# Antibody Fv design against zebrafish Bouncer

The target is the protein Bouncer from Danio rerio.

Target sequence: QGLRCLFCPVTSLNSSCAPVVTECPVQELCYTADGRFGRSSVLFRKGCMLRADCSRSRHQMIRGNNISFSFSCCGGHYCN

Starting Fv, with VH and VL each numbered sequentially: VH: QITLKESGPTLVKPTQTLTLTCTFSGFSLSTSGVGVSWIRQPPGKALEWLASILWNDSKSYNPSLKSRLTVTKDTSKNQVVLTMTNMDPVDTATYYCARRDLLDPPYWGQGTLVTVSS VL: DIQMTQSPSSLSTSVGDRVTITCRASQDIDNYLAWYQQKPGKAPKLLIYDATNLESGVASRFSGSGSGTDFTFTISSLQPEDVATYFCQQDYNVRWTFGQGTKLEIK

Predicted starting complex, target first:
């Protein structure tokens, strides 16, 4: 019923993820997140999220660094 | 294959300045999120962090030693240099450099023993 | 600075016994804690990172658990080659701090 999306945990930009397919809750989209330290992309992740959250940035402290995540969402199976 | 190696003098006299070089391969300090740290261990004692330098040239120092420490990098040579002024016999220790990253576990060099004595 | 308090300071036990070492952080460090083994005259060897993740090539008898402020390191069945000093390290921020260590000996 929900979208089937790729899932990657938080991953270094220069590494590869072996993504796992996950079925999203109804109303959620697939996303890819870009994690930035300042202006530099350093991390990514993939998963499911609500459409309303796709336009919002999120901050997370990772090993003393304030990482800003922005999200690119899409509405097709495996689109991310 | 990530490797790090510390080099510099093994014997230093009190009051002299110690300069240690960390030469590494298998990664670059131009890579966002990567840094190099210096750590020391006096014989029989706990490890003590000294300083770190990140890919963006951000530097951090142990507050109790900050006035004596300088860390710099040369990204093109894959080197990080630690300078420690006014050495004293209590500074006798094995000095390590290590790669620090946002996600990857740290990778350590083999260490170099620096003895401070007259 | 984040203080790391480790216990016990030393431990003497028998081959085959379960060994437990604890580490407490002075503040919440999430799961950013590492465990190391160090033998005399050698560099520290990373065993566990991010509290629970076994480093590549490390024997499965070693494990870690915990999050926040309280962390546990376990050797499920002590082997003769495990005689060493073990210590924790917080990697929550760039200013690494280390436990004072636990000297492990065999009776």
């Amino acid at each position: 019923q929900g979208l089937r999306c790729l899932f990657c945990p938080v991953t270094s930009l220069n590494s590869s993820c072996a993504p796992v397919v996950t079925e999203c809750p109804v109303q959620e989209l697939c996303y890819t997140a870009d994690g930035r330290f300042g202006r530099s992309s350093v991390l990514f992740r993939k998963g499911c999220m609500l459409r309303a959250d796709c336009s919002r940035s999120r901050h997370q402290m990772i090993r003393g660094n304030n990482i800003s995540f922005s999200f690119s969402c899409c509405g097709g199976h495996y689109c991310n | 294959q990530i490797t790090l190696k510390e080099s510099g003098p093994t014997l230093v006299k009190p009051t002299q300045t110690l300069t240690l070089t960390c030469t590494f391969s298998g990664f670059s300090l131009s890579t966002s999120g990567v840094g190099v740290s210096w750590i020391r261990q006096p014989p029989g004692k706990a490890l003590e962090w000294l300083a770190s330098i990140l890919w963006n040239d951000s530097k951090s120092y142990n507050p109790s030693l900050k006035s004596r420490l300088t860390v710099t990098k040369d990204t093109s040579k894959n080197q990080v240099v630690l300078t420690m002024t006014n050495m004293d016999p209590v500074d006798t220790a094995t000095y390590y450099c290590a790669r620090r990253d946002l996600l990857d576990p740290p990778y350590w060099g083999q260490g170099t023993l620096v003895t401070v004595s007259s | 600075d984040i203080q790391m308090t480790q216990s016990p300071s030393s431990l003497s036990t028998s081959v085959g016994d379960r060994v437990t070492i604890t580490c407490r952080a002075s503040q919440d460090i999430d799961n950013y804690l590492a465990w190391y083994q160090q033998k005399p005259g050698k560099a520290p060897k990373l065993l566990i990172y991010d509290a629970t993740n076994l480093e590549s090539g490390v024997a499965s008898r070693f494990s870690g658990s915990g999050s926040g402020t309280d962390f546990t390191f376990t050797i499920s069945s002590l082997q003769p080659e495990d005689v060493a000093t073990y210590f924790c390290q917080q990697d929550y921020n760039v200013r690494w701090t280390f436990g004072q260590g636990t000297k492990l000996e065999i009776k």

All structures and binding changes here are computed rather than measured, and each outcome reflects how a structure prediction model rates that variant's interface.

## CDR-H3 and CDR-L3 around target R63

Step 1 makes the change VH R100Q, which is predicted to be deleterious. In the starting design, VH R100 in CDR-H3 hydrogen-bonds to the backbone of target R63. Glutamine is shorter and uncharged, so it may be unable to keep that bond, although the variant cannot be placed reliably on the target. The starting design remains the current lead.

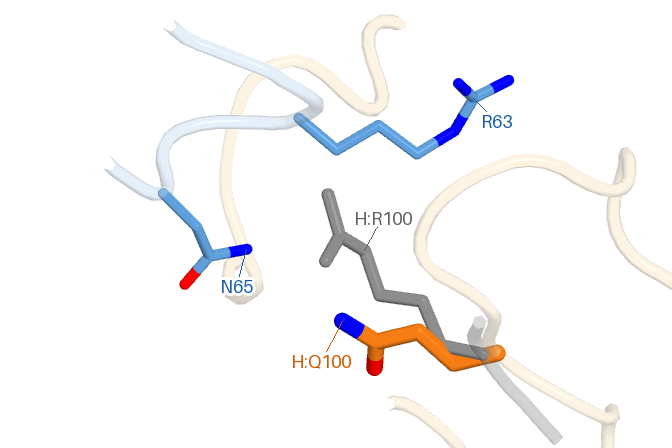
VH R100Q beside target R63 and N65, with the old side chain in gray, the new one in orange and target residues in blue. Dashes in these pictures mark polar contacts in a single prediction; the text goes by what most predictions agree on, which may be fewer bonds.

Step 2 combines VH S32M/R100Y with VL D91W, and the result is expected to be a weaker binder. In the current lead, VH S32 only grazes target S40, S41 and V42, while VL D91 lies against target R63 and forms a salt bridge with it. The new pose is uncertain, but replacing two polar partners of that arginine with aromatic rings is a plausible cost.

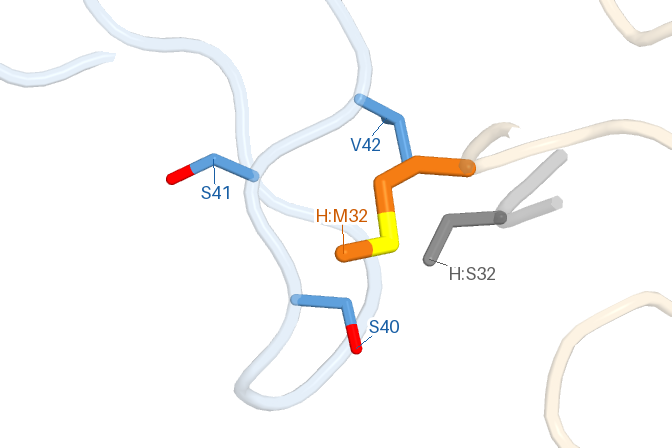
VH S32M with target S40, S41 and V42.

For step 3, VH R100Q/L102I with VL D91W, the predicted effect is negative. VH L102 normally rests on target V42, L43 and N65, and its backbone hydrogen-bonds to target R63. Isoleucine branches closer to the backbone and could fit differently, but no dependable structure shows this. VH R100Q is already unfavorable alone, so the other two changes cannot be judged.

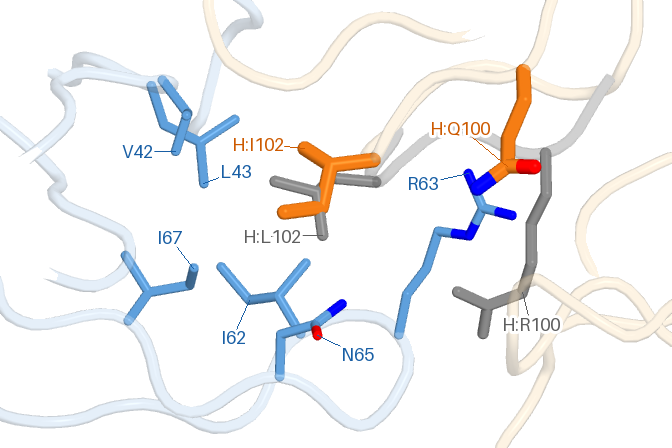
VH L102I and R100Q among target V42, L43, I62, R63, N65 and I67.

## The rim of the interface

Step 4 introduces VH S32V and VL N93S/R95P, a set predicted to be neutral. VH S32 and VL N93 only skim the target, the latter at target R63 and G64, and VL R95 makes no lasting contact. Such marginal roles may explain the tolerance, though the placement of the new residues is unresolved.

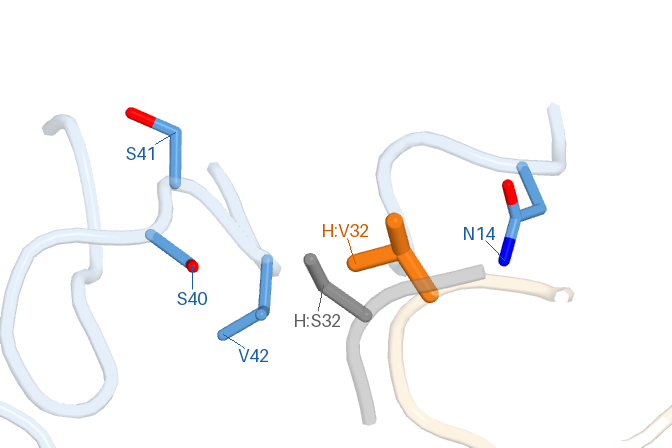
VH S32V near target N14, S40, S41 and V42.

In step 5, VH W55Y is expected to bind about as well as the current lead. The CDR-H2 tryptophan sits against target F37. Tyrosine could offer a similar, smaller aromatic face, but the modelled complex is too uncertain to confirm that. The change is not kept here.

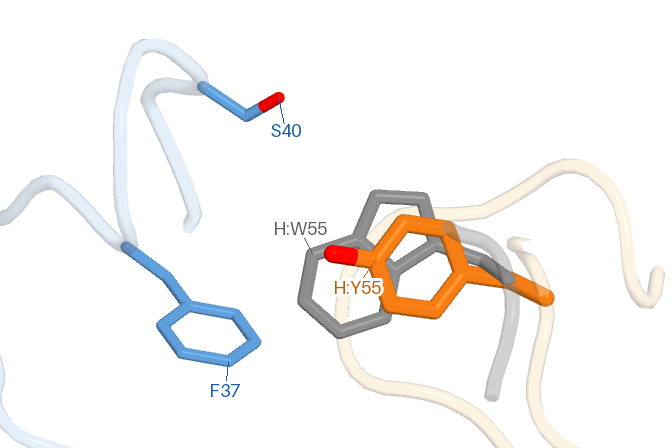
VH W55Y with target F37 and S40.

Step 6, VL N31I/N53S/N93S, has a neutral predicted effect. VL positions 31 and 53 hold no steady contact before or after, and VL S93 merely brushes target G64. Elsewhere, VH L102 and VL Y32 pick up target I62, and VL Y92 meets target M61. This extra packing brings no evident benefit, and the set is dropped.

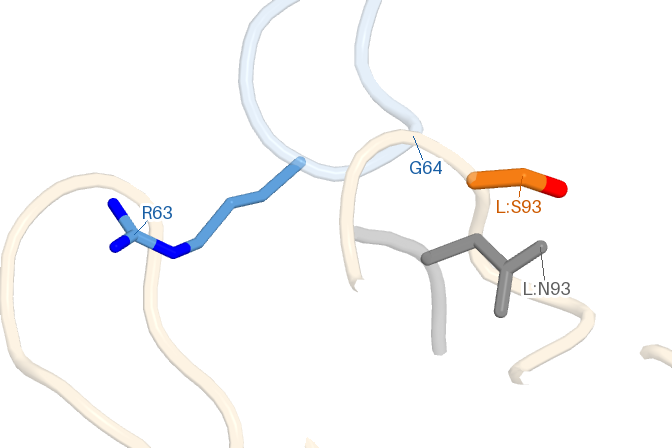
VL N93S beside target R63 and G64.

Step 7 pairs VH T31L/S32W with VL Y92F and is also predicted to be neutral. VH L31 now packs against target N14, while VH W32 makes a backbone hydrogen bond to that residue and covers target S40 and V42. VL F92 keeps the main-chain bond to target G64, which needs no tyrosine hydroxyl. VL Y32 gains a hydrogen bond to the backbone of target M61, but VH L102 leaves target V42, so gains and losses may cancel.

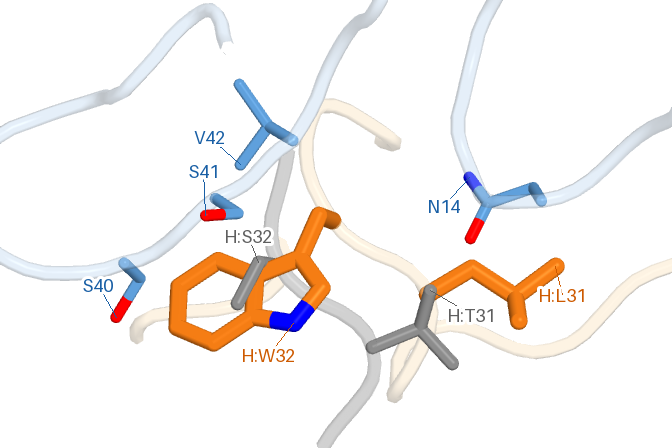
VH S32W and T31L with target N14, S40, S41 and V42.

## CDR-H3 and neighboring CDR-H1

With VH L54F/L103I and VL Y32F, step 8 is expected to be neither a stronger nor a weaker binder. In the current lead, VH L103 lies across target V10, T11, S12 and L43, VL Y32 leans on target R63, and VH L54 has no stable partner. The replacements preserve hydrophobic or aromatic character, which may be why they are tolerated, but their contacts cannot be assigned with confidence.

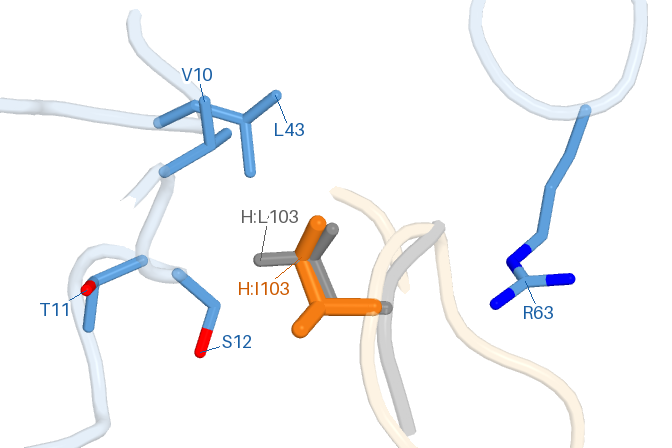
VH L103I among target V10, T11, S12, L43 and R63.

Step 9 brings in VH G33M/L102Q and VL Y92D, which together are predicted to be deleterious. The set adds bulk where VH G33 just reaches target V42, makes the greasy VH position 102 polar, and puts a charge on the VL residue whose backbone binds target G64. Glutamine seems a poor match for target V42 and L43, but without a trustworthy pose any of the three could be responsible.

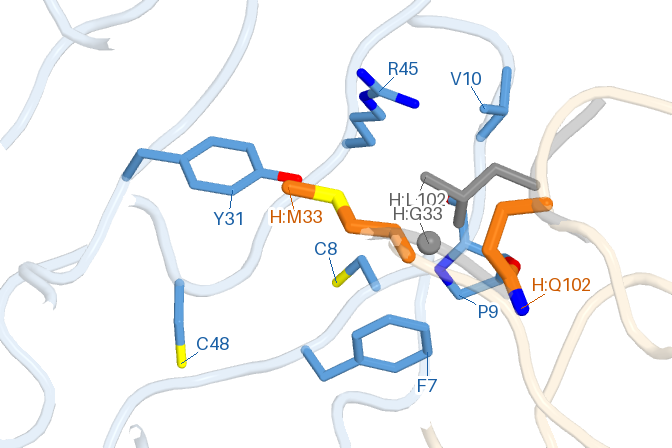
VH L102Q and G33M, with the old binder laid onto the new pose, near target F7, P9, V10, Y31 and R45.

Step 10 is the single change VH S32K, and its predicted effect is positive. Where serine hardly met the target, VH K32 packs against target S40 and V42 and makes a backbone hydrogen bond to target N14. VL Y92 also gains contact with target M61. Lysine's long carbon stem may supply packing while its charged tip stays solvated. Tryptophan made the same local contacts in the neutral step 7, however, so contacts alone do not explain the gain. This variant becomes the current lead.

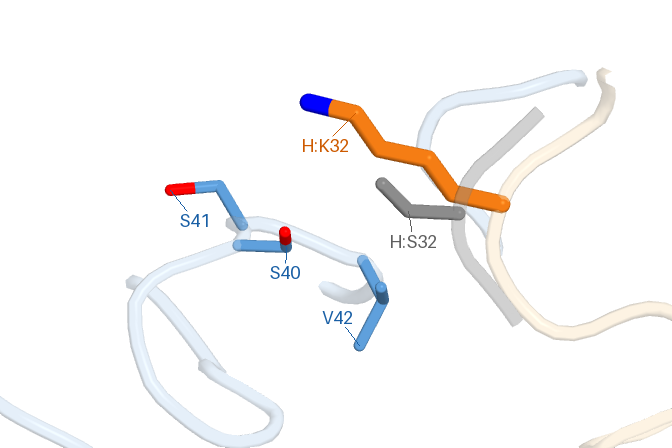
VH S32K with target S40, S41 and V42.

Step 11 adds VH R100M, giving what is expected to be a weaker binder. Methionine is long and flexible but cannot donate arginine's hydrogen bond to the backbone of target R63. Its own position is poorly defined. Since glutamine also falls short, the likely requirement is the guanidinium group itself, and VH R100 stays.

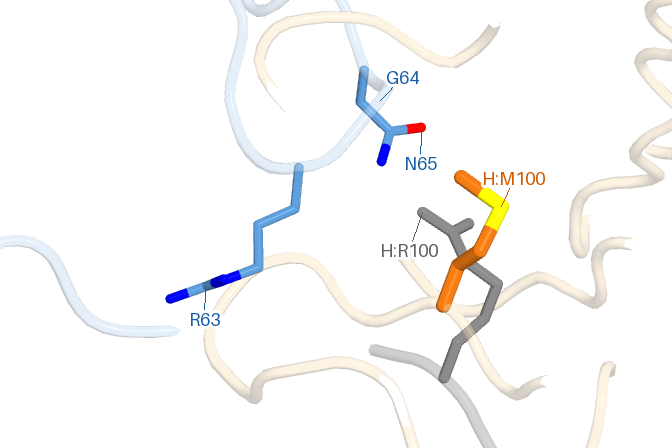
VH R100M beside target R63, G64 and N65.

## The VL loops and CDR-H2

Step 12, VL N31A/Y32F/Y92L, is predicted to be strongly beneficial and becomes the current lead. The Fv shifts on the target. VL A31 packs against target P9, whereas asparagine had no steady contact. VL F32 keeps target R63 and adds target V10 and I62, nonpolar neighbors that plausibly suit a ring without a hydroxyl. VL position 92 gives up target M61 and moves its main-chain bond from target G64 to R63.

The shift reaches VH too. VH K32 trades target N14 and S40 for F37, VH T31 leaves target N14, VH G33 makes a backbone hydrogen bond to target N65, and VH L54 settles on target G64. No one change can take the credit, and VL Y32F was also part of the neutral step 8.

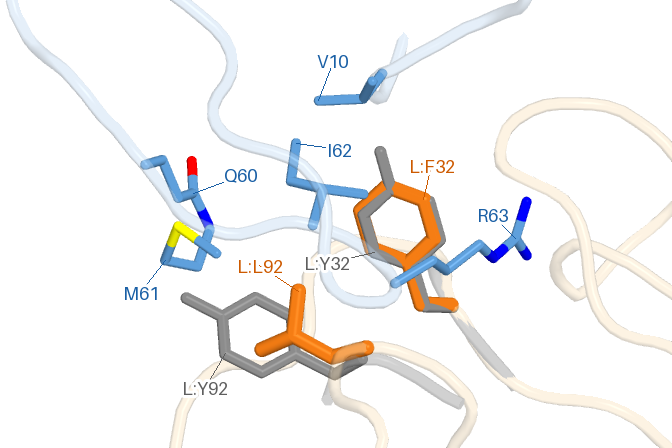
VL Y32F and Y92L, with the old binder laid onto the new pose, among target V10, Q60, M61, I62 and R63.

In step 13, VH W55Y/S58N with VL E55Q is expected to be a stronger binder. VH W55 only skirts target N65, and tyrosine lightly touches both target F37 and N65. VH position 58 and VL position 55 make no persistent contact in either form, so the contacts leave the improvement unexplained. All three changes are carried into the current lead.

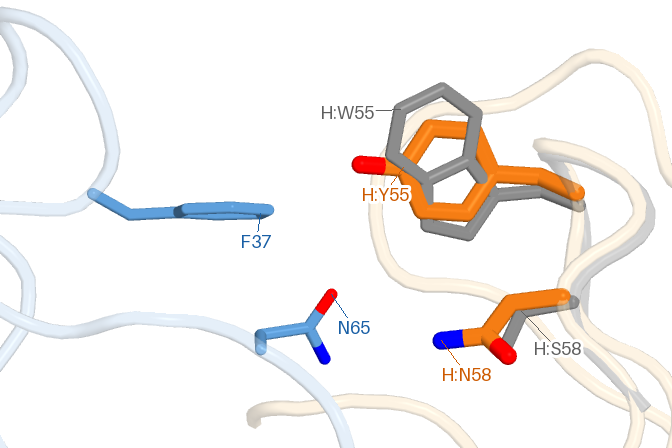
VH W55Y and S58N with target F37 and N65.

Step 14 applies VH K32I and VL A31M/F32I, with a strongly negative predicted effect. VH I32 still meets target F37 and VL M31 still meets target P9, but VL I32 loses target V10 while retaining I62 and R63. VH L54 leaves target G64, and VH R100 swaps its packing and like-charge approach to target R63 for a bond to its backbone. New packing of VH Y55 on target F37 and VH L102 on target N65 does not compensate. Losing the aromatic ring may matter, though that change is not isolated.

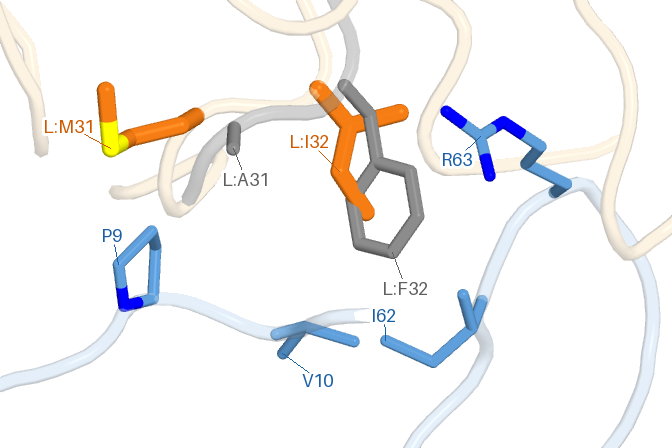
VL F32I and A31M with target P9, V10, I62 and R63.

## Charged residues facing target R63 and R45

Step 15 joins VH L54Q to VL D50Q/L92H and is predicted to be highly deleterious. In the current lead, VH L54 rests on target G64, VL D50 forms a salt bridge with target R63, and VL L92 binds that arginine backbone to backbone. Neutral glutamine cannot replace the ion pair, which is one likely cause, but the variant has no well-defined binding mode to check.

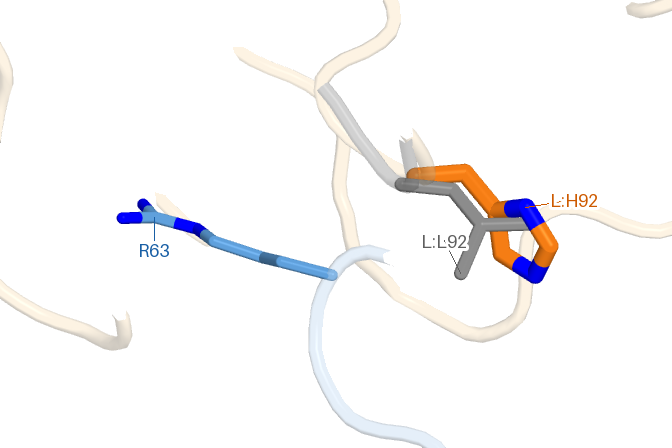
VL L92H, with the old binder laid onto the new pose, beside target R63.

Step 16, VH R100Y with VL F32Q/D50T, is expected to be a much weaker binder. All three original residues surround target R63: VH R100 packs against it despite their like charges, VL F32 spans it and target V10 and I62, and VL D50 supplies a countercharge. The new arrangement is uncertain, but removing both packing and charge pairing probably dismantles this site.

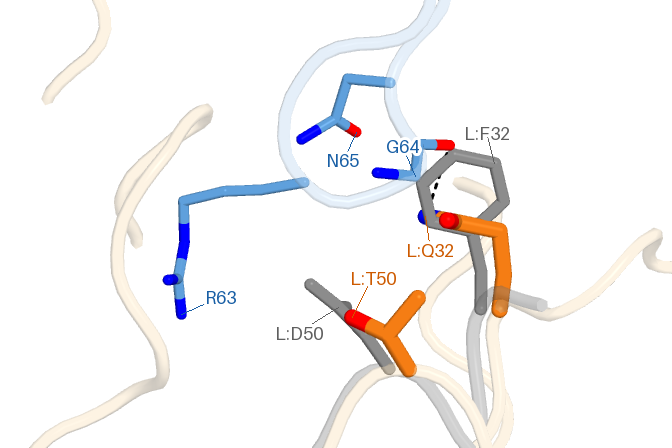
VL F32Q and D50T, with the old binder laid onto the new pose, near target R63, G64 and N65.

For step 17, VH R100L with VL D30L/V94T, the predicted effect is negative. VL D30 packs against target P9 and V10, hydrogen-bonds to the latter's backbone and forms a salt bridge with target R45. Leucine retains only the packing on target V10. VH L100 scarcely reaches target R63, and VL position 94 remains peripheral. VH L102, L103 and D104 gain contacts with target N65, S12 and N14 respectively, but these apparently do not offset the losses.

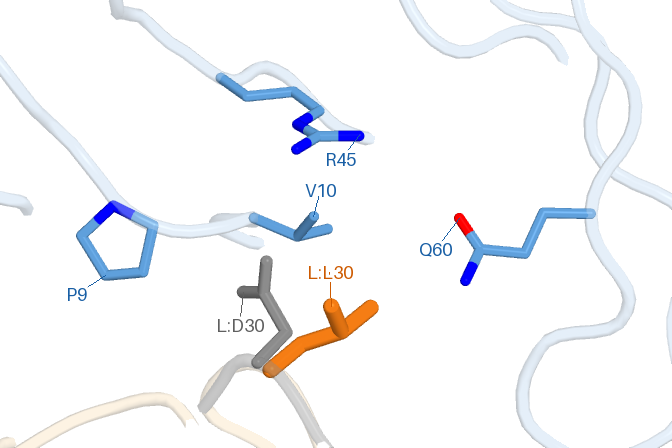
VL D30L with target P9, V10, R45 and Q60.

## The whole interface

The best design is the one from step 13, carrying VH S32K/W55Y/S58N and VL N31A/Y32F/E55Q/Y92L. It is expected to be a far stronger binder than the starting Fv, and its interface is modelled with confidence.

Final sequence: VH: QITLKESGPTLVKPTQTLTLTCTFSGFSLSTKGVGVSWIRQPPGKALEWLASILYNDNKSYNPSLKSRLTVTKDTSKNQVVLTMTNMDPVDTATYYCARRDLLDPPYWGQGTLVTVSS VL: DIQMTQSPSSLSTSVGDRVTITCRASQDIDAFLAWYQQKPGKAPKLLIYDATNLQSGVASRFSGSGSGTDFTFTISSLQPEDVATYFCQQDLNVRWTFGQGTKLEIK

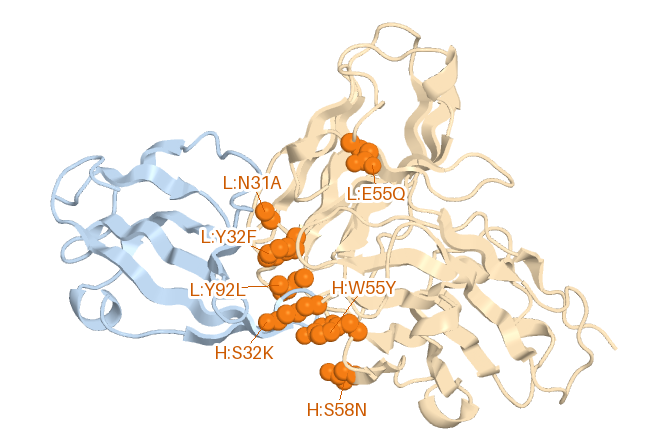
The whole final complex, with the target in pale blue, the binder in pale orange and side chains that differ from the start as orange spheres.

The predictions favor a binder built around target R63. Acidic side chains at VL D50 and D91 pair with its charge, the backbones of VH L102, VL D91 and VL L92 hydrogen-bond to it, and VL F32 and VH R100 pack against it. Arginine is preferred at VH position 100 despite the nearby like charge: every variant replacing it fares worse, although the single changes were made only before the pose shifted. Another acid, VL D30, serves target R45 and the backbone of target V10.

Around this center, the models favor nonpolar packing. An aromatic VL F32 covers target V10 and I62, and the small VL A31 and framework VL S67 meet target P9. VH L102 lies on target F37, I62 and I67, VH L103 on target V42 and L43, VH L54 on target G64, and VH K32 on target F37.

The predictions argue against removing the VL acids, replacing VH R100, giving up the ring at VL position 32, or making VH L54 and L102 polar. Apart from VH R100, those warnings rest on combined changes. Peripheral sites such as VL 53, 93 and 95 appear more forgiving, at least in the starting pose.